Scientist: The site centres on the serine where an acyl carrier protein normally bears its phosphopantetheine arm. Our target is such a protein from Comamonadaceae, and our binder is a nanobody, numbered sequentially.

Target: MSHPQLPTIQRIISESLLIPADRIALENPIAGLHNIDSLSFEMIIVAMEAESGKSIEPENLMPLKTVGDLADLLNKLKQTS

Starting binder: QVQLQESGGGSVQAGGSLRLSCVASGSTSGIILTDWYRQAPGKQRELVAGIFADGSTVYGDFVKGRFTISRDNAKNTVYLQMDSLKPEDTAVYYCAALSYRGRRLDAGYWGHGTQVTVSS

Computed backbone of the complex, before any changes:
Amino acid sequence: MSHPQLPTIQRIISESLLIPADRIALENPIAGLHNIDSLSFEMIIVAMEAESGKSIEPENLMPLKTVGDLADLLNKLKQTS
Amino acid sequence: QVQLQESGGGSVQAGGSLRLSCVASGSTSGIILTDWYRQAPGKQRELVAGIFADGSTVYGDFVKGRFTISRDNAKNTVYLQMDSLKPEDTAVYYCAALSYRGRRLDAGYWGHGTQVTVSS
């Protein structure tokens, strides 16, 4: 089963970290992504905010652990309003 | 606001060890990720290590198991244990943080740096 936001989250992460999109899977830990640091993680979050048109609040960001969690959050943001 | 202060730098012989400390003060509950970077003269800044709020860690490729990042939440301190030091590790080491300031995420928090010098 594919995740509806997988292609989008792959693109966002690939562009922010400069890694191939096909190397990015839902089960990957965020901390395991190549080139992840404070600046690139901020870029990912800002890109998700731009993609959804919504702000991401601290309580929704701090519990996230995997790429799948980012995809779930993005999906939820796009479905609100 | 978050303020970051590095300490623990100094001079050691190759093969030696140092432990760097980064003490955070101010509104520290919003810190998402704390990083160590280094910059040698004439070189680009590079990631050494980072630790997320959940304790997950990242390391720069050059570390190869020689350095360990850790955190003591009671002291608001992130440590970088540096073992098997090489002359190539000579640089200024900076602590940096990604933190919320209110409801805005900001990666602009930096310490002043601490010098590490490794002699052959």

That serine is the target's S38. What kind of evidence do we have?

Colleague: Every structure and outcome here is computed, not measured.

Scientist: The binder's CDR3 residue L105 rests on the target's I45. How would L105I change engagement?

Colleague: Predicted engagement is about unchanged. Isoleucine, similarly sized and hydrophobic, meets the same residue. The starting design remains the running best.

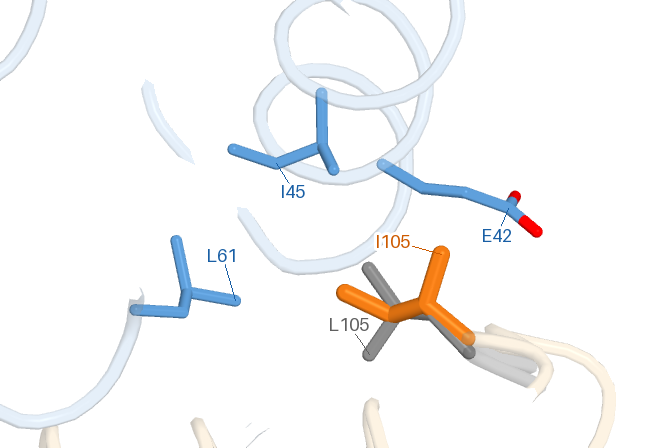
L105I near the target's E42, I45 and L61, with the old side chain gray, the new one orange and target residues blue. Each close-up shows one of several predicted models, with close polar atoms joined by dashes; only those that persist from model to model count as bonds in the text.

Scientist: Take T57R and V58K in CDR2, together with L105F. T57 grazes the target's A31, V58 touches its A31 and I36, and L105 its I45. Does this mutant lose affinity?

Colleague: No, it gains predicted affinity and becomes the running best. R57 still only grazes A31, while K58 keeps I36 and hydrogen-bonds to the backbone of the target's L33. F105 spans the target's I45, I56, P58 and L61, a hydrophobic patch that plausibly suits a ring. No single replacement can take the credit.

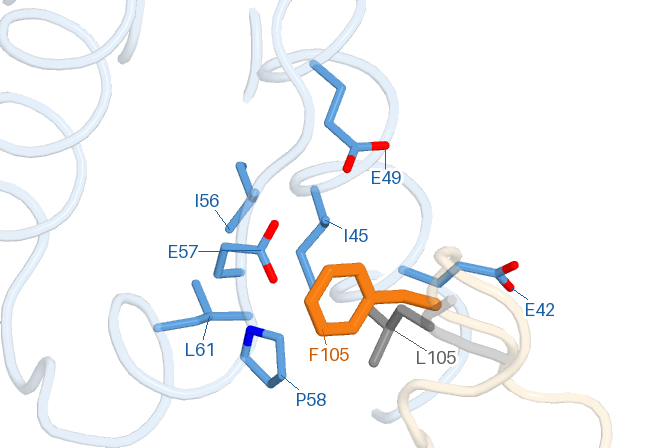
L105F with the target's I45, I56, P58 and L61.

Scientist: The binder's F52, in CDR2, lies against the target's I30, A31, I36 and F41. Does F52L compromise recognition?

Colleague: Yes, severely, in the prediction. Leucine retains I30 and A31 but loses I36 and F41, probably because it cannot fill the space the ring occupies.

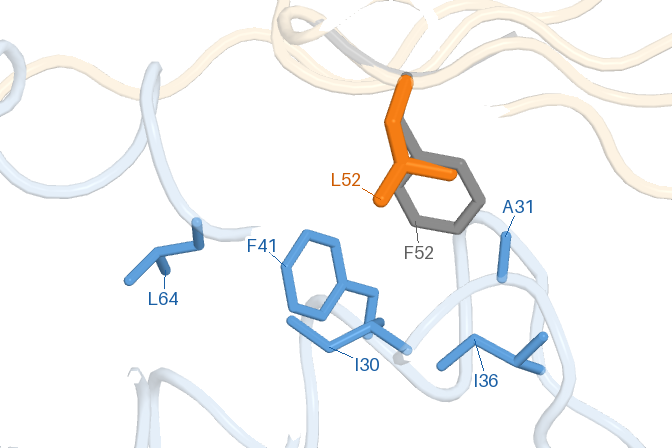
F52L with the target's I30, A31, I36 and F41.

Scientist: Next door, the binder's A53 touches the target's M62. Would A53S outcompete the running best?

Colleague: Plausibly not; they are modelled as evenly matched, so alanine stays. Serine adds a hydrogen bond to M62's backbone, perhaps only repaying the cost of taking its hydroxyl out of water.

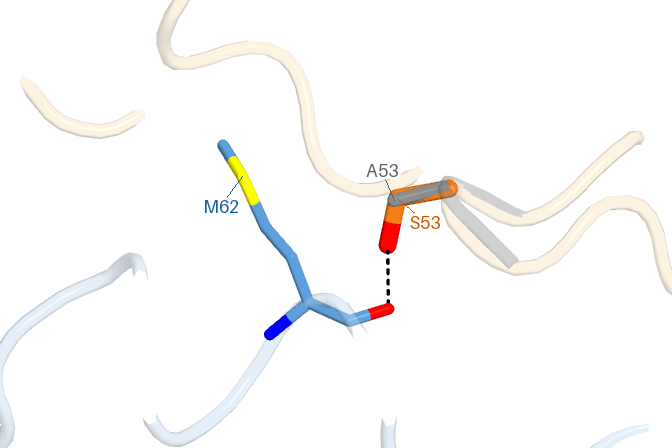
A53S beside the target's M62.

Scientist: D54 in CDR2 forms a salt bridge with the target's K65, touches its P63 and hydrogen-bonds to M62, backbone to backbone. I need something at least as good as the running best. Does D54S clear that bar?

Colleague: Yes, it is predicted to surpass it, and is carried forward. Serine keeps the M62 and P63 contacts, rests against K65 and hydrogen-bonds to the target's L64 backbone. The salt bridge may be worth little, with a small neutral residue fitting this loop more easily.

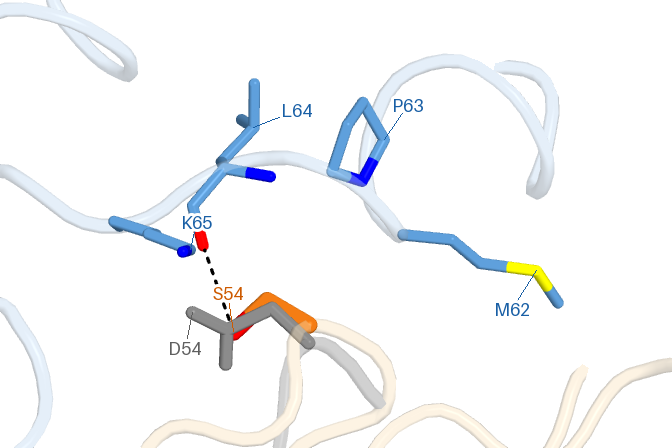
D54S with the target's M62, P63, L64 and K65.

Scientist: D106 in CDR3 sits close to the target's E42. Does D106N enhance binding?

Colleague: Yes, predicted binding improves, giving a new running best. Asparagine hardly contacts E42, and the binder's S54 loses its bond to L64. The likely gain is relief from repulsion between negative charges.

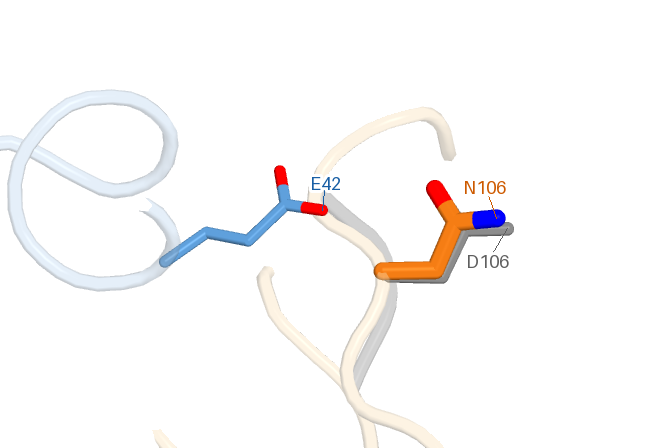
D106N beside the target's E42.

Scientist: L98 in CDR3 nestles against the target's S38, F41 and E42. How would L98I change engagement?

Colleague: It greatly weakens predicted engagement. Isoleucine loses F41, and the binder's F105 leaves the target's I56 and P58. Branching nearer the backbone probably spoils a close fit.

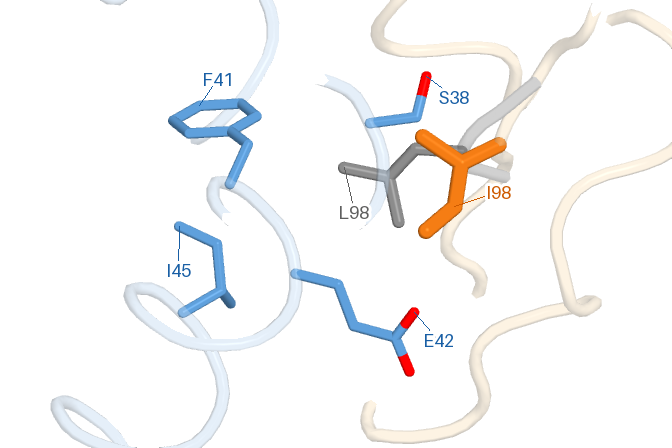
L98I with the target's S38, F41, E42 and I45.

Scientist: The binder's Y100, also in CDR3, touches the target's P58. Does Y100W lose affinity?

Colleague: Yes, predicted affinity falls. Tryptophan reaches the target's I45, V46, E49, P58 and L61 and hydrogen-bonds to its I56 backbone, but the binder's F105 loses I45, I56 and P58. The rings seem to compete for one patch.

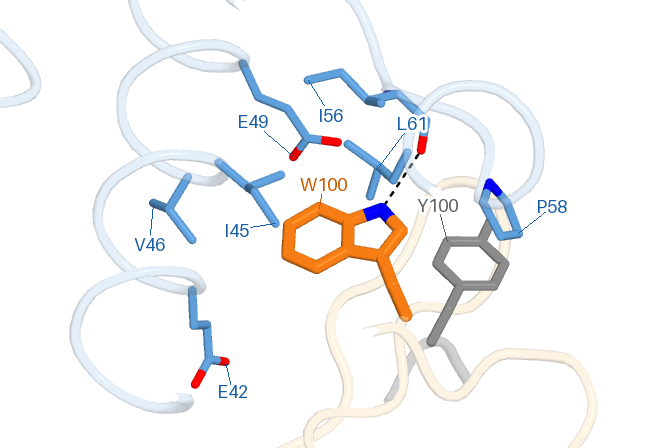
Y100W with the target's I45, V46, E49, I56, P58 and L61.

Scientist: Consider A53V, S56Q and L98W together. A53 touches the target's M62, S56 in CDR2 skims its A31 and K65, and L98 meets its S38, F41 and E42. Is recognition compromised?

Colleague: Yes, predicted recognition suffers heavily. V53 keeps M62, Q56 hydrogen-bonds to the backbones of A31 and K65, and W98 adds I45 and a hydrogen bond to E42. However, the binder's framework Y37 loses the target's D37. Added bulk may shift the binder, though the blame cannot be assigned to one replacement.

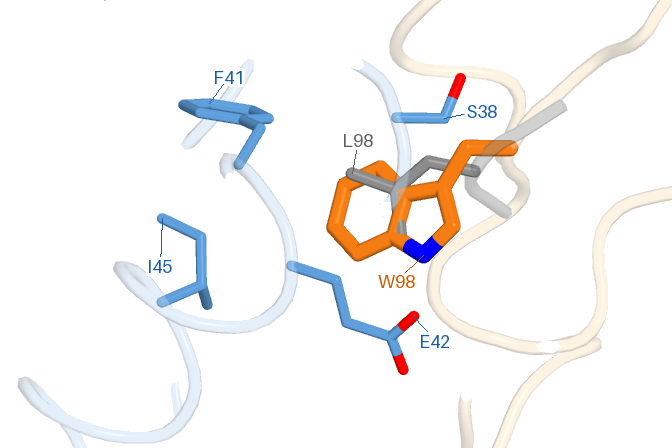
L98W with the target's S38, F41, E42 and I45.

Scientist: What about L98F alone, where leucine meets the target's S38, F41 and E42? Would it outcompete the running best?

Colleague: No, it is predicted to lose by a wide margin. Phenylalanine keeps those partners, but the binder's F105 comes away from the target's I45, I56 and P58. This position seems to need leucine's shape as well as its hydrophobicity.

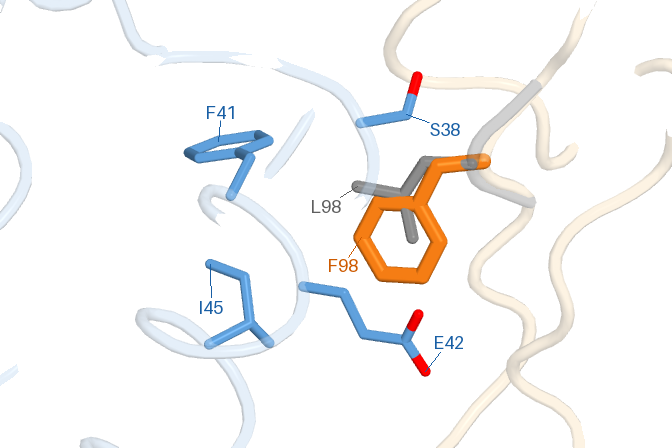
L98F with the target's S38, F41, E42 and I45.

Scientist: Now combine A53S, L98F and N106I. A53 touches the target's M62, L98 its S38, F41 and E42, and N106 brushes E42. Does this mutant at least match the running best?

Colleague: No, it falls far short in the prediction. S53 bonds to M62's backbone and I106 leans on E42, but F98 retains only S38, and the binder's F105 is again dislodged. L98F does comparable harm alone, so this says little about N106I.

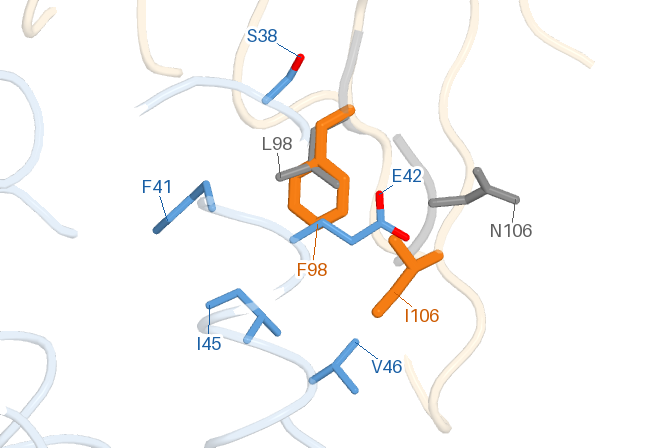
L98F and N106I with the target's S38, F41, E42 and I45.

Scientist: The binder's D35, in CDR1, touches the target's D37 and hydrogen-bonds to both the side chain and backbone of S38. Does D35L enhance binding?

Colleague: No, predicted binding drops sharply, and the mutant cannot be placed reliably on the target. Leucine's side chain cannot accept hydrogen bonds, so an anchor is probably lost. Those bonds appear to outweigh any repulsion from D37.

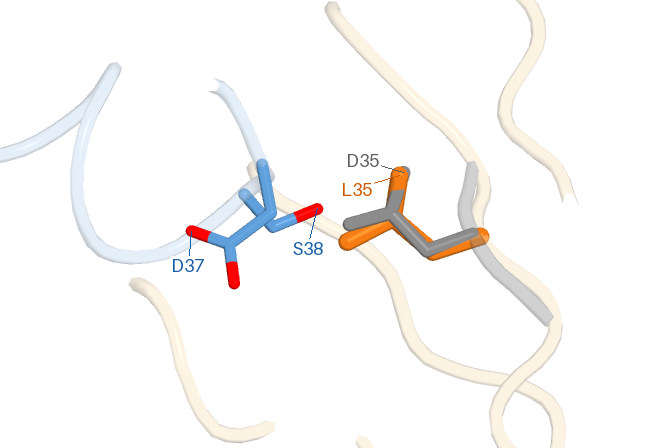
D35L, laid onto the earlier design's pose, with the target's D37 and S38.

Scientist: The binder's F105 covers the target's I45, I56, P58 and L61. How would F105Y change engagement?

Colleague: Predicted engagement stays about level, and phenylalanine is retained. Tyrosine trades P58 for the target's E49 and hydrogen-bonds to the I56 backbone. Either ring seems to serve.

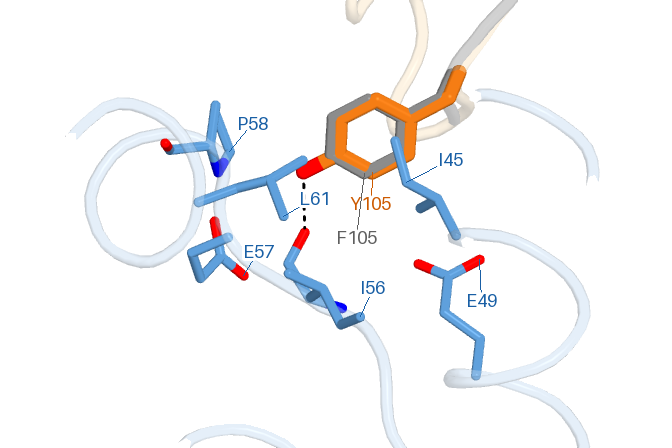
F105Y with the target's I45, E49, I56, P58 and L61.

Scientist: The binder's S56 only skims the target's A31 and K65. Does S56F lose affinity?

Colleague: Yes, the predicted loss is large. The ring presses against the target's P29, A31 and K65, while the binder's S54 loses P63. A larger side chain may unsettle CDR2.

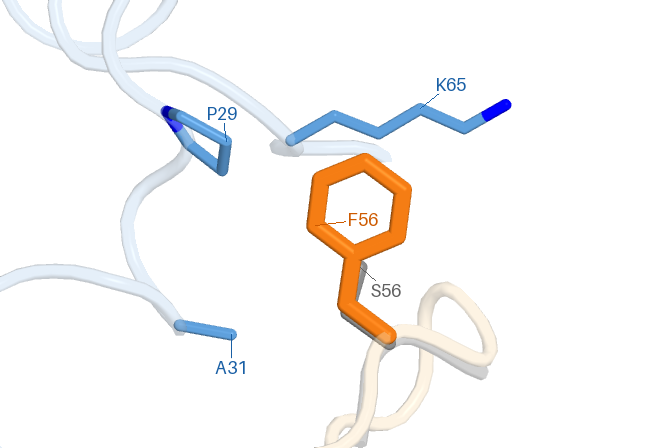
S56F with the target's P29, A31 and K65.

Scientist: And S56E, at that same light contact with the target's A31 and K65? Does it compromise recognition?

Colleague: Yes, predicted recognition is much poorer. Glutamate remains at the fringe of both and forms no salt bridge with K65. The contacts don't explain the drop, though a preference for a small residue would fit every replacement here.

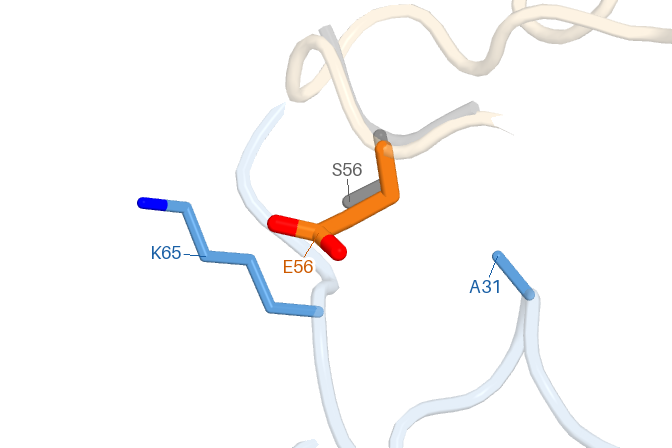
S56E with the target's A31 and K65.

Scientist: The binder's F52 now rests on the target's I30, A31 and F41. Would F52V outcompete the running best?

Colleague: No, it is expected to lose heavily, and no dependable bound arrangement emerges. Valine is smaller even than leucine and presumably leaves this hydrophobic hollow unfilled.

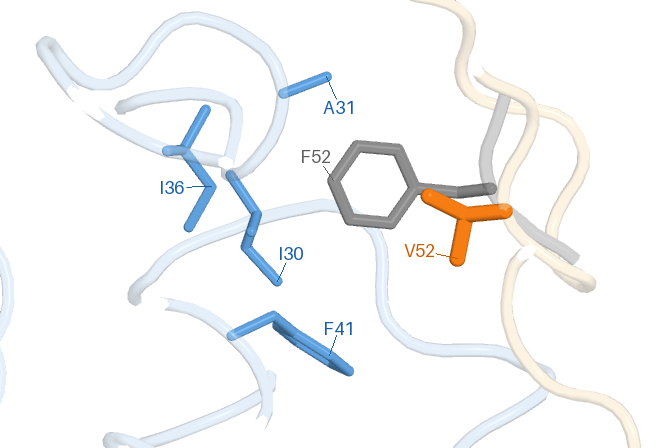
F52V with the target's I30, A31, I36 and F41.

Scientist: Take F52W, A53F and N106R together. F52 meets the target's I30, A31 and F41, A53 its M62, and N106 just reaches its E42. Is this mutant at least as good as the running best?

Colleague: No, it is predicted to fall far below it. W52 swaps F41 for I36, F53 keeps M62, and R106 forms no salt bridge with E42. The binder's I32 also loses F41. Crowding in CDR2 is plausible, but the replacements' effects cannot be separated.

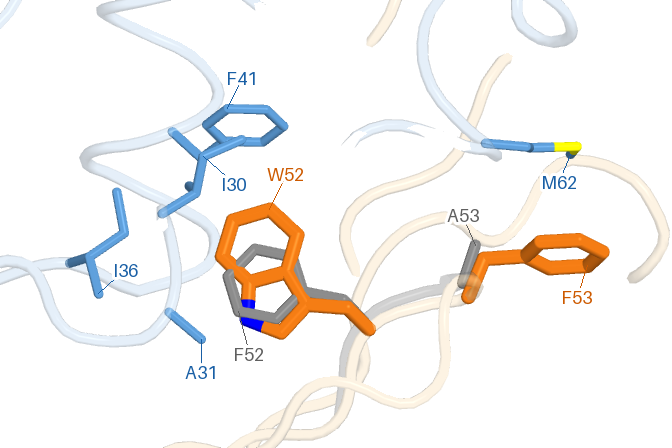
F52W and A53F with the target's I30, A31, I36, F41 and M62.

Scientist: Which design is best overall?

Colleague: The one carrying D54S, T57R, V58K, L105F and D106N. It is predicted to bind far better than the start, with a confidently modelled interface.

Final binder: QVQLQESGGGSVQAGGSLRLSCVASGSTSGIILTDWYRQAPGKQRELVAGIFASGSRKYGDFVKGRFTISRDNAKNTVYLQMDSLKPEDTAVYYCAALSYRGRRFNAGYWGHGTQVTVSS

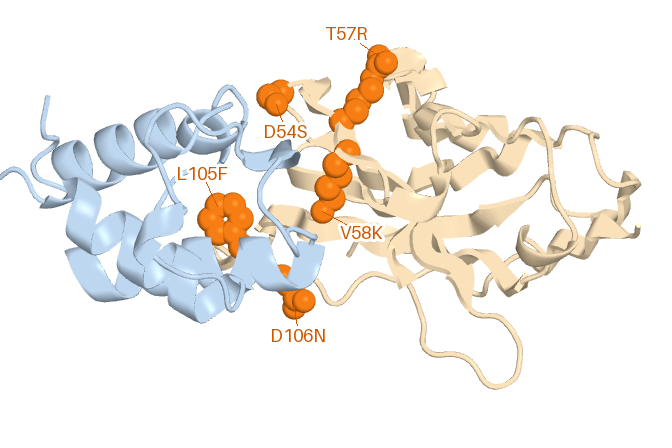
The final complex, with the target pale blue, the binder pale orange and side chains that differ from the start as orange spheres.

Scientist: So what does this target want from a binder?

Colleague: The predictions favor a hydrogen-bond acceptor facing the target's S38, supplied by the binder's D35, with its Y37 bonding to the target's D37. Around the target's F41, they favor closely fitting hydrophobic side chains, phenylalanine at binder position 52 and leucine at 98. Phenylalanine or tyrosine at 105 suits the target's patch around I45, I56 and L61.

They also favor small residues at binder positions 53, 54 and 56, and neutral asparagine over aspartate at 106, beside the target's E42. They count against shrinking 52, reshaping 98, making 35 hydrophobic, or enlarging 56 or 100. Extra contacts offer no predicted benefit when they push the binder's existing anchors out of place.